Scientist: The target is peptidyl-tRNA hydrolase from Agaricomycotina fungi, possibly just one domain, and the binder is a nanobody.

Target sequence: MQIVVRRDLLEAEGWGVGPLMAQVAHATAAVLHETKDAADTLAYMDDLKNMRKAVLQTTDEKSLRRLSELLLGASPSVPHHMWIEQPEDVPTCIALAPNRRDNRIKKALDKAGCRLWRG

Starting nanobody: QVQLQESGGGLEQPGGSLRLSCATSGVISSFFSVGWYRQAPGKQRELVATFDRRGLELYADFVEGRFTISRDNAKNTVYLQMNGLRPEDTAVYYCHAVPRGYGVVAGNVYWGQGTQVTVSS

Modelled complex:
């Protein structure tokens, strides 16, 4: 499953690594809960030793929201959860539900500038 | 259960104008964002414009300043003013609302039924 985190939270907004890890945990838990009856999620959760995650970065809120819009606009829509930190209403992280990374998902990630988290 | 009802679509000439309306059964300020998508035949649904409760407005690049999103909170209505219409703007336009909360999910997003906009000579 793919998880996308705003790099600017760390580098420009002064968030520590701990709060960023919490955003990842929030989005992951939320999407797994919301898709708990989906075949891909059931298969993913049933195989704990192969529960792979790709942690990706995107530049800022605008690019993160663009990713969600591309996923919502896909046919069919791509199940995901964009975590919105309260009370500030700040989007921080997207977790895609467990999936078989198809061309819709690859294109959406590319168009939103998502790449592997480094460093 | 949120209901979204679009209106204001129709047939227009290139260079013309239309104003789309989206009546919502919920309070607009209770959403994270409200906006418009469109879908032309054989194409993927694409964002046109949104606004969020912080006041940020987002437009697709193809809008090129021709469209303006707005709202009337007292009427729970969102508008899309479409000026300088082109044949490539021909599509079904959908109202779209994202609930406020801890997140946005594909299955927890509200869509209207759509209104047809046709731009032809």
């Amino acid at each position: 499953m793919q998880i996308v985190v705003r790099r600017d939270l760390l580098e420009a907004e002064g968030w520590g690594v701990g709060p960023l890890m919490a955003q990842v945990a929030h989005a992951t838990a939320a999407v797994l809960h919301e898709t708990k009856d989906a075949a891909d999620t059931l298969a993913y959760m049933d195989d704990l030793k192969n529960m792979r995650k790709a942690v990706l970065q995107t530049t800022d809120e605008k690019s993160l929201r663009r990713l969600s819009e591309l996923l919502l606009g896909a046919s069919p829509s791509v199940p995901h959860h964009m975590w919105i930190e309260q009370p500030e209403d700040v989007p921080t992280c997207i977790a895609l539900a467990p999936n078989r990374r198809d061309n819709r998902i690859k294109k959406a990630l590319d168009k939103a500038g998502c790449r592997l988290w480094r460093g | 259960q949120v209901q979204l009802q679009e209106s204001g679509g129709g047939l227009e000439q290139p260079g013309g104008s239309l104003r789309l309306s989206c009546a919502t059964s919920g309070v607009i300020s209770s959403f994270f964002s409200v906006g418009w998508y469109r879908q032309a035949p054989g194409k993927q649904r694409e964002l046109v414009a949104t606004f969020d409760r912080r006041g940020l407005e987002l437009y697709a690049d193809f809008v090129e300043g021709r469209f303006t999103i707005s709202r009337d909170n007292a009427k729970n209505t969102v508008y899309l003013q479409m000026n300088g219409l082109r044949p490539e703007d021909t599509a079904v336009y959908y109202c779209h609302a994202v609930p406020r909360g801890y997140g946005v999910v594909a299955g927890n997003v509200y869509w209207g039924q759509g209104t047809q906009v046709t731009v032809s000579s």

Numbering runs sequentially along each chain. Where is the site?

Colleague: It spans a target helix carrying E61, R65, E69 and L72, the stretch from H80 to D89, and E34 on another helix. All structures and changes in binding here are computed, not measured.

Scientist: Is G103→V in the binder's CDR3 a gain, a loss or no change?

Colleague: A large predicted loss. Glycine only grazes target H81 through I84, and valine leaves no reliable pose. The loop may need glycine's small size or backbone freedom here.

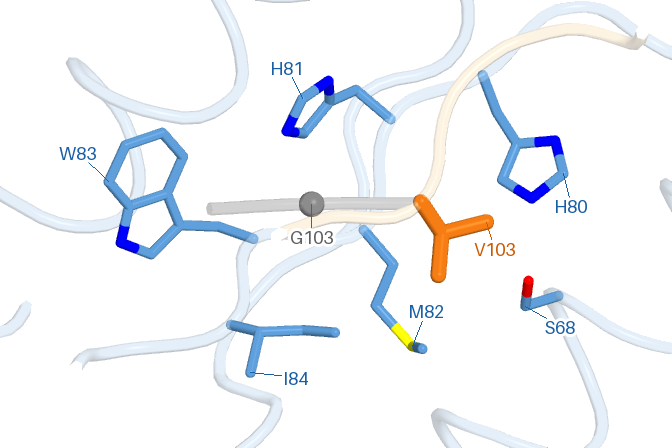
G103→V near target H81 to I84, with the variant laid onto the earlier pose, the old side chain gray, the new orange and target residues blue. Here and below, any dashes link polar atoms that lie close in one sampled model; only those that persist from model to model count as bonds in the text.

Scientist: How does R100→S, also in CDR3, rank against the current lead?

Colleague: About level in predicted binding. Arginine hydrogen-bonds to target Q86 and forms a salt bridge with D89, while serine makes no lasting contact. Those bonds seem dispensable, perhaps because water competes for them. R100 stays.

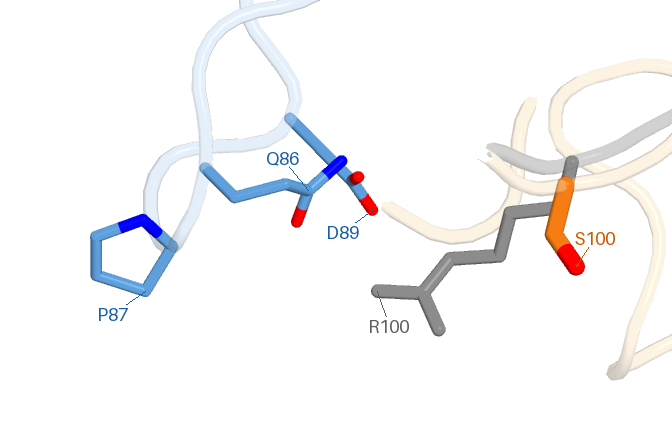
R100→S near target Q86 and D89.

Scientist: Does binding rise after T50→W in CDR2?

Colleague: No, it is predicted to fall. Threonine lightly touches target R65 and E69, and tryptophan gives no dependable pose. Its large ring probably lacks room against the helix.

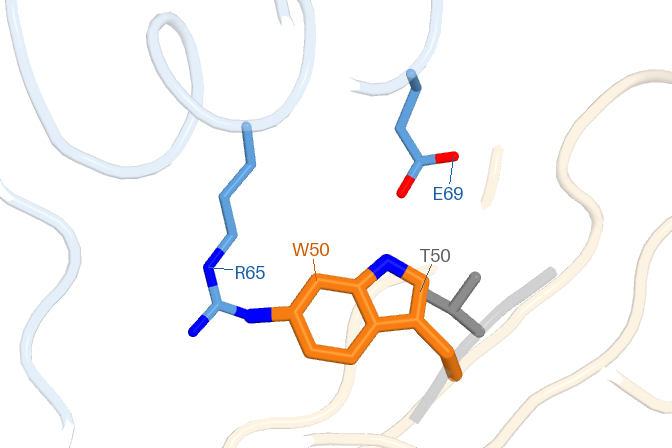
T50→W near target R65 and E69.

Scientist: Is L56→I + Y102→G, in CDR2 and CDR3, neutral?

Colleague: No, it is predicted to help, and becomes the current lead. Leucine's faint contact with target E61 and R65 fades with isoleucine. Glycine keeps the backbone hydrogen bond to target H81, but gives up tyrosine's packing on W83 and Q86 and its backbone bond to I84. Binder G101 also lets go of target Q86. These lost contacts don't explain a gain, and neither edit can take the credit alone.

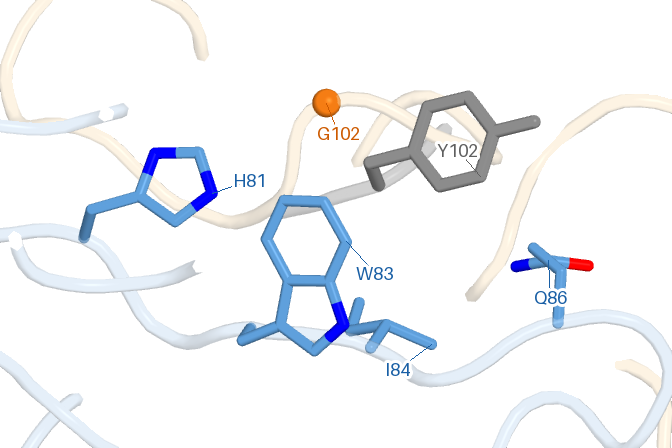
Y102→G near target H81, W83, I84 and Q86.

Scientist: Is G102→L likely to gain or lose affinity?

Colleague: It is expected to lose affinity. Leucine keeps the backbone bond to target H81 but adds no packing. Elsewhere, binder D61 gains a salt bridge to target R66, and binder F32 leaves target R65. The loop may favor glycine's flexibility over a side chain that touches nothing.

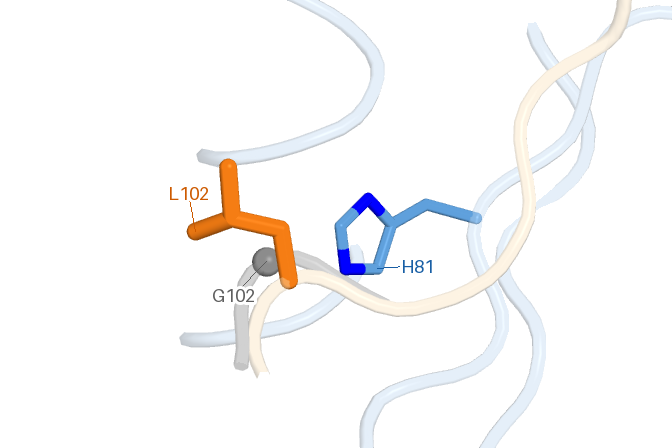
G102→L near target H81.

Scientist: Gain, loss or no change from D52→N + G102→Y, in CDR2 and CDR3?

Colleague: A predicted loss. Tyrosine recovers its contacts with target W83, I84 and Q86. Asparagine swaps aspartate's salt bridge to target R65 for simple packing, and hydrogen-bonds to target E61, whose like charge lay close to aspartate. Losing the bridge may outweigh those gains, but the pair can't establish that.

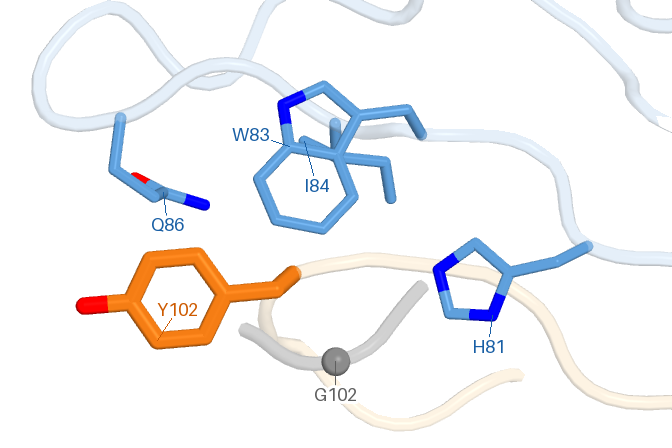
G102→Y near target H81, W83, I84 and Q86.

Scientist: Where does D52→N alone rank?

Colleague: Far below the current lead in predicted binding, with no credible pose. Asparagine is nearly aspartate's shape but uncharged, so the salt bridge to target R65 looks important. It also suggests that tyrosine at 102 softens the loss in the previous pair.

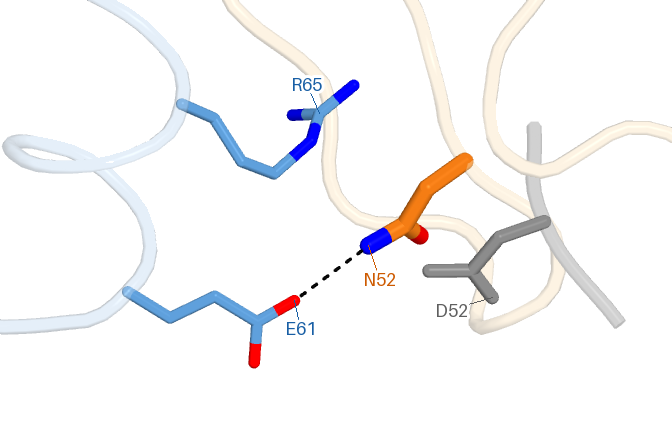
D52→N near target E61 and R65.

Scientist: Does binding rise with D52→E?

Colleague: No, it drops sharply in the prediction, again without a reliable pose. Glutamate keeps the charge but is one carbon longer. Pairing with target R65 so close to negative E61 probably requires aspartate's shorter reach.

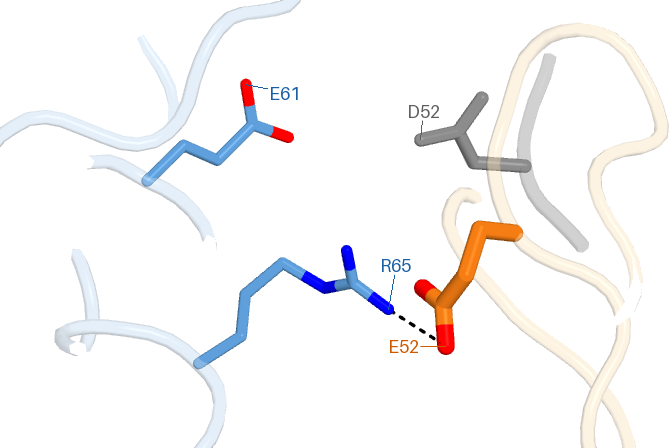
D52→E near target E61 and R65.

Scientist: Is F32→A in CDR1 a neutral change?

Colleague: Yes, the predictions make it roughly neutral, so the current lead stands. The ring's packing against target R65, I84, D89 and P91 disappears. Meanwhile binder S33 hydrogen-bonds to target E69, the backbone of binder I56 bonds to target R65, and binder H96 meets target L72. These may offset the loss.

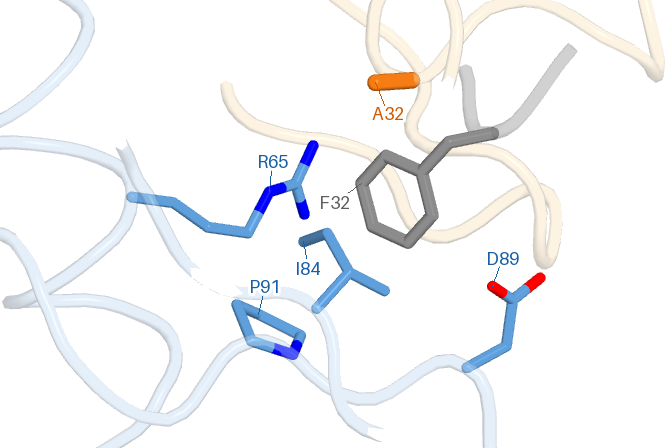
F32→A near target R65, I84, D89 and P91.

Scientist: Should F32→L gain or lose affinity?

Colleague: It is expected to gain, and becomes the current lead. Leucine retains contact with target I84. The S33 and I56 bonds seen with alanine appear here too, and binder T50 settles against target E69. Leucine may be small enough to allow that closer fit while keeping hydrophobic packing that alanine lacks.

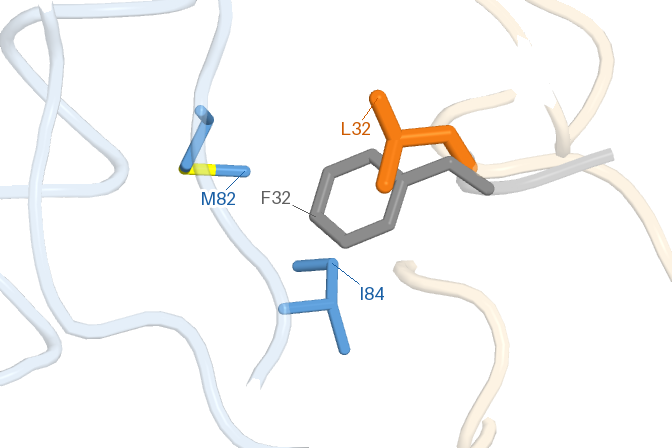
F32→L near target M82 and I84, with the old binder laid onto the new pose.

Scientist: Gain, loss or no change from R53→Y in CDR2?

Colleague: A predicted gain, carried forward into the current lead. Arginine forms a salt bridge with target D89, whereas tyrosine rests against I84 and D89 and hydrogen-bonds to D89's backbone. Binder R100 regains its bridge to D89, and binder V105 reaches target T35. A ring with a polar tip seems suited to this partly hydrophobic patch.

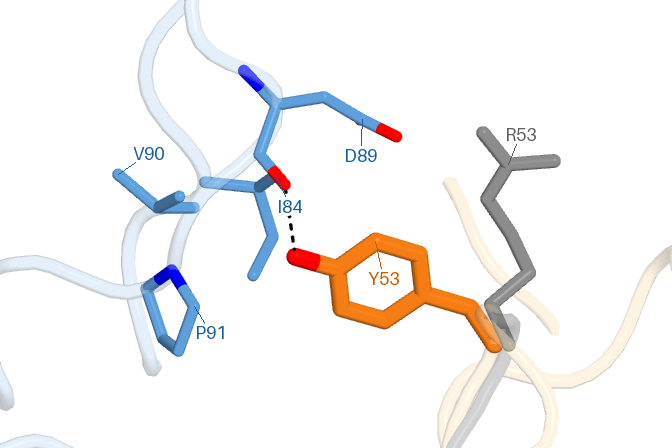
R53→Y near target I84, D89, V90 and P91.

Scientist: How does T50→S compare with the current lead?

Colleague: Its predicted binding is about equal, so T50 stays. Threonine's packing on target E69 becomes a hydrogen bond from serine. Either small side chain seems to fit, unlike tryptophan.

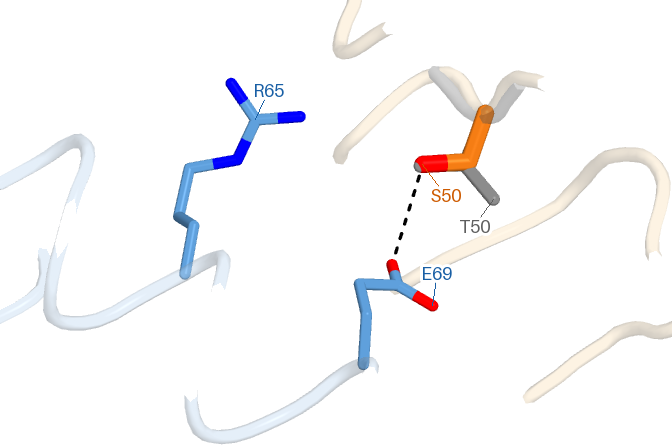
T50→S near target R65 and E69.

Scientist: Does V104→T in CDR3 raise binding?

Colleague: No, predicted binding falls steeply. Threonine keeps valine's packing on target L72 and H80 and its backbone pairing with H80, even adding hydrogen bonds there. But binder L32, Y37 and Y53 lose packing on target I84, L72 and D89 respectively. Burying a hydroxyl beside leucine may cost more than the new bonds repay.

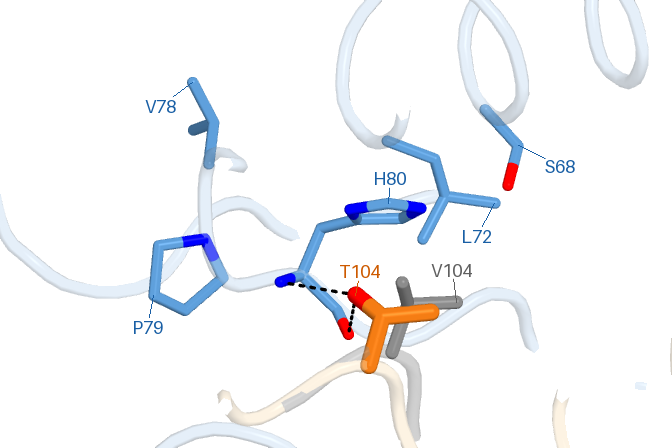
V104→T near target S68, L72 and H80.

Scientist: Is Y53→R + V104→I neutral?

Colleague: No, it is predicted to be detrimental. Isoleucine matches valine's contacts with target L72 and H80. Arginine restores its bridge to target D89 but gives up tyrosine's packing and backbone bond, while binder R100 loses its bridge. Undoing the earlier gain at 53 could account for this, so isoleucine's own effect is unclear.

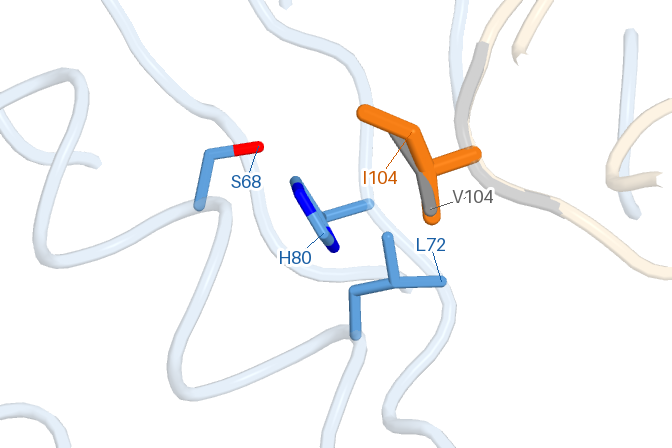
V104→I near target S68, L72 and H80.

Scientist: Is L32→D + G103→T likely to gain or lose affinity?

Colleague: The prediction is a loss. Aspartate abandons leucine's packing, which in the current lead covers target M82 and I84. Threonine touches target E34 and H81 and hydrogen-bonds to H81, but glycine's backbone bond to E34 is gone. Binder V104 also slips off target L72. Either a charge beside a hydrophobic patch or a crowded loop could be responsible.

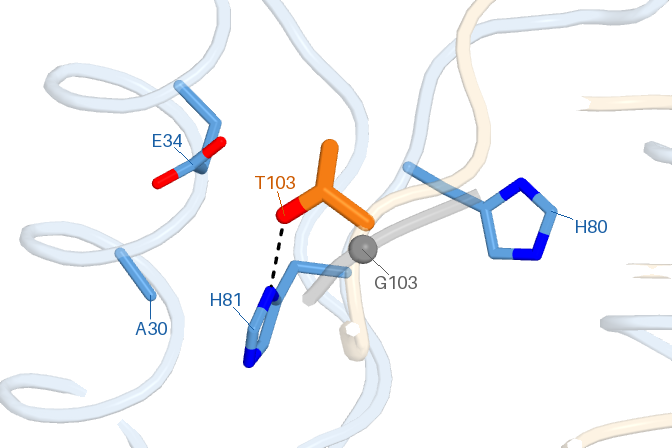
G103→T near target E34, H80 and H81.

Scientist: Gain, loss or no change from R54→A in CDR2?

Colleague: A large predicted loss, with no trustworthy pose. Alanine removes a like charge near target R65, but also the salt bridge to target E61. That bridge appears to matter much more.

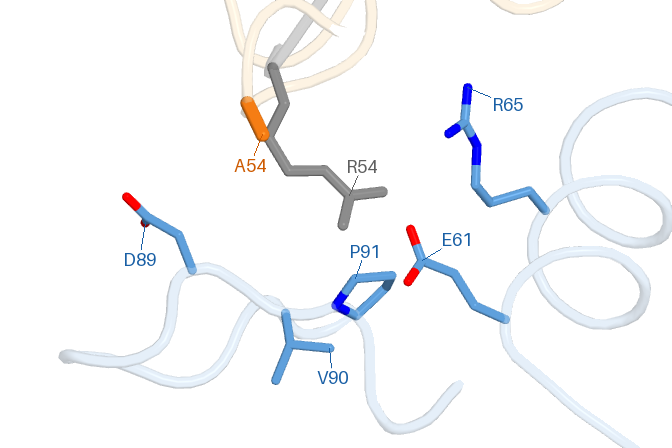
R54→A near target E61, R65 and D89.

Scientist: How does D52→E + Y53→M rank?

Colleague: Far below the current lead, by prediction. Glutamate does bridge to target R65 here, and methionine packs against target I84 and D89, though without tyrosine's hydrogen bond. Binder I56, D61 and V105 lose their holds on target R65, R66 and T35. D52→E also fares very poorly alone, so methionine need not be the cause.

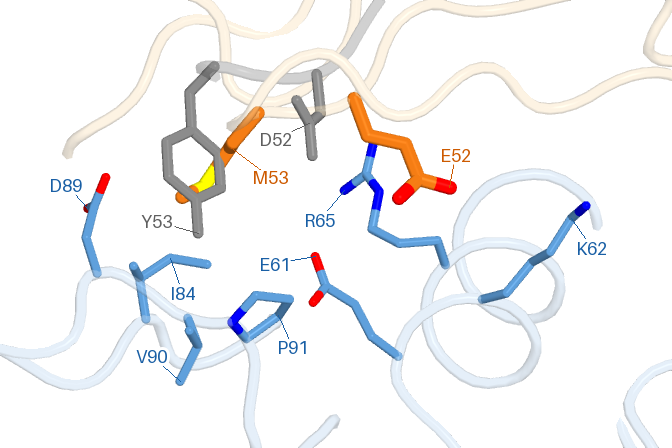
D52→E + Y53→M near target E61, R65, I84 and D89.

Scientist: Which design is best overall?

Colleague: The one carrying F32→L + R53→Y + L56→I + Y102→G. Its predicted binding is far better than the starting nanobody's, and its interface is modelled with confidence.

Final nanobody: QVQLQESGGGLEQPGGSLRLSCATSGVISSFLSVGWYRQAPGKQRELVATFDYRGIELYADFVEGRFTISRDNAKNTVYLQMNGLRPEDTAVYYCHAVPRGGGVVAGNVYWGQGTQVTVSS

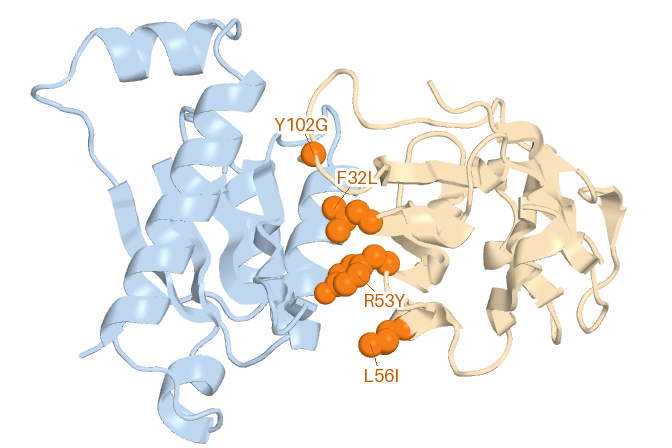
The final complex, with the target pale blue, the binder pale orange and side chains that differ from the start as orange spheres.

Scientist: So what does this target want from a binder?

Colleague: The predictions favor complementary charges in CDR2: a short aspartate at 52 for target R65, and arginine at 54 for target E61. Around target I84, they favor a medium hydrophobic leucine at 32 and a tyrosine at 53, which also bonds to the backbone of target D89. Position 50 suits a small threonine or serine against target E69.

In CDR3, they favor glycine at 103, bonding through its backbone to target E34 and H81, and nonpolar valine at 104 against target L72 and H80. Glycine beats leucine at 102, though its advantage over tyrosine is never isolated, and the arginine at 100 looks optional in the starting design.

They argue against neutralizing or lengthening D52, removing R54's side chain, adding a large ring at 50 or a branched side chain at 103, and putting a hydroxyl at 104, even when it brings extra hydrogen bonds.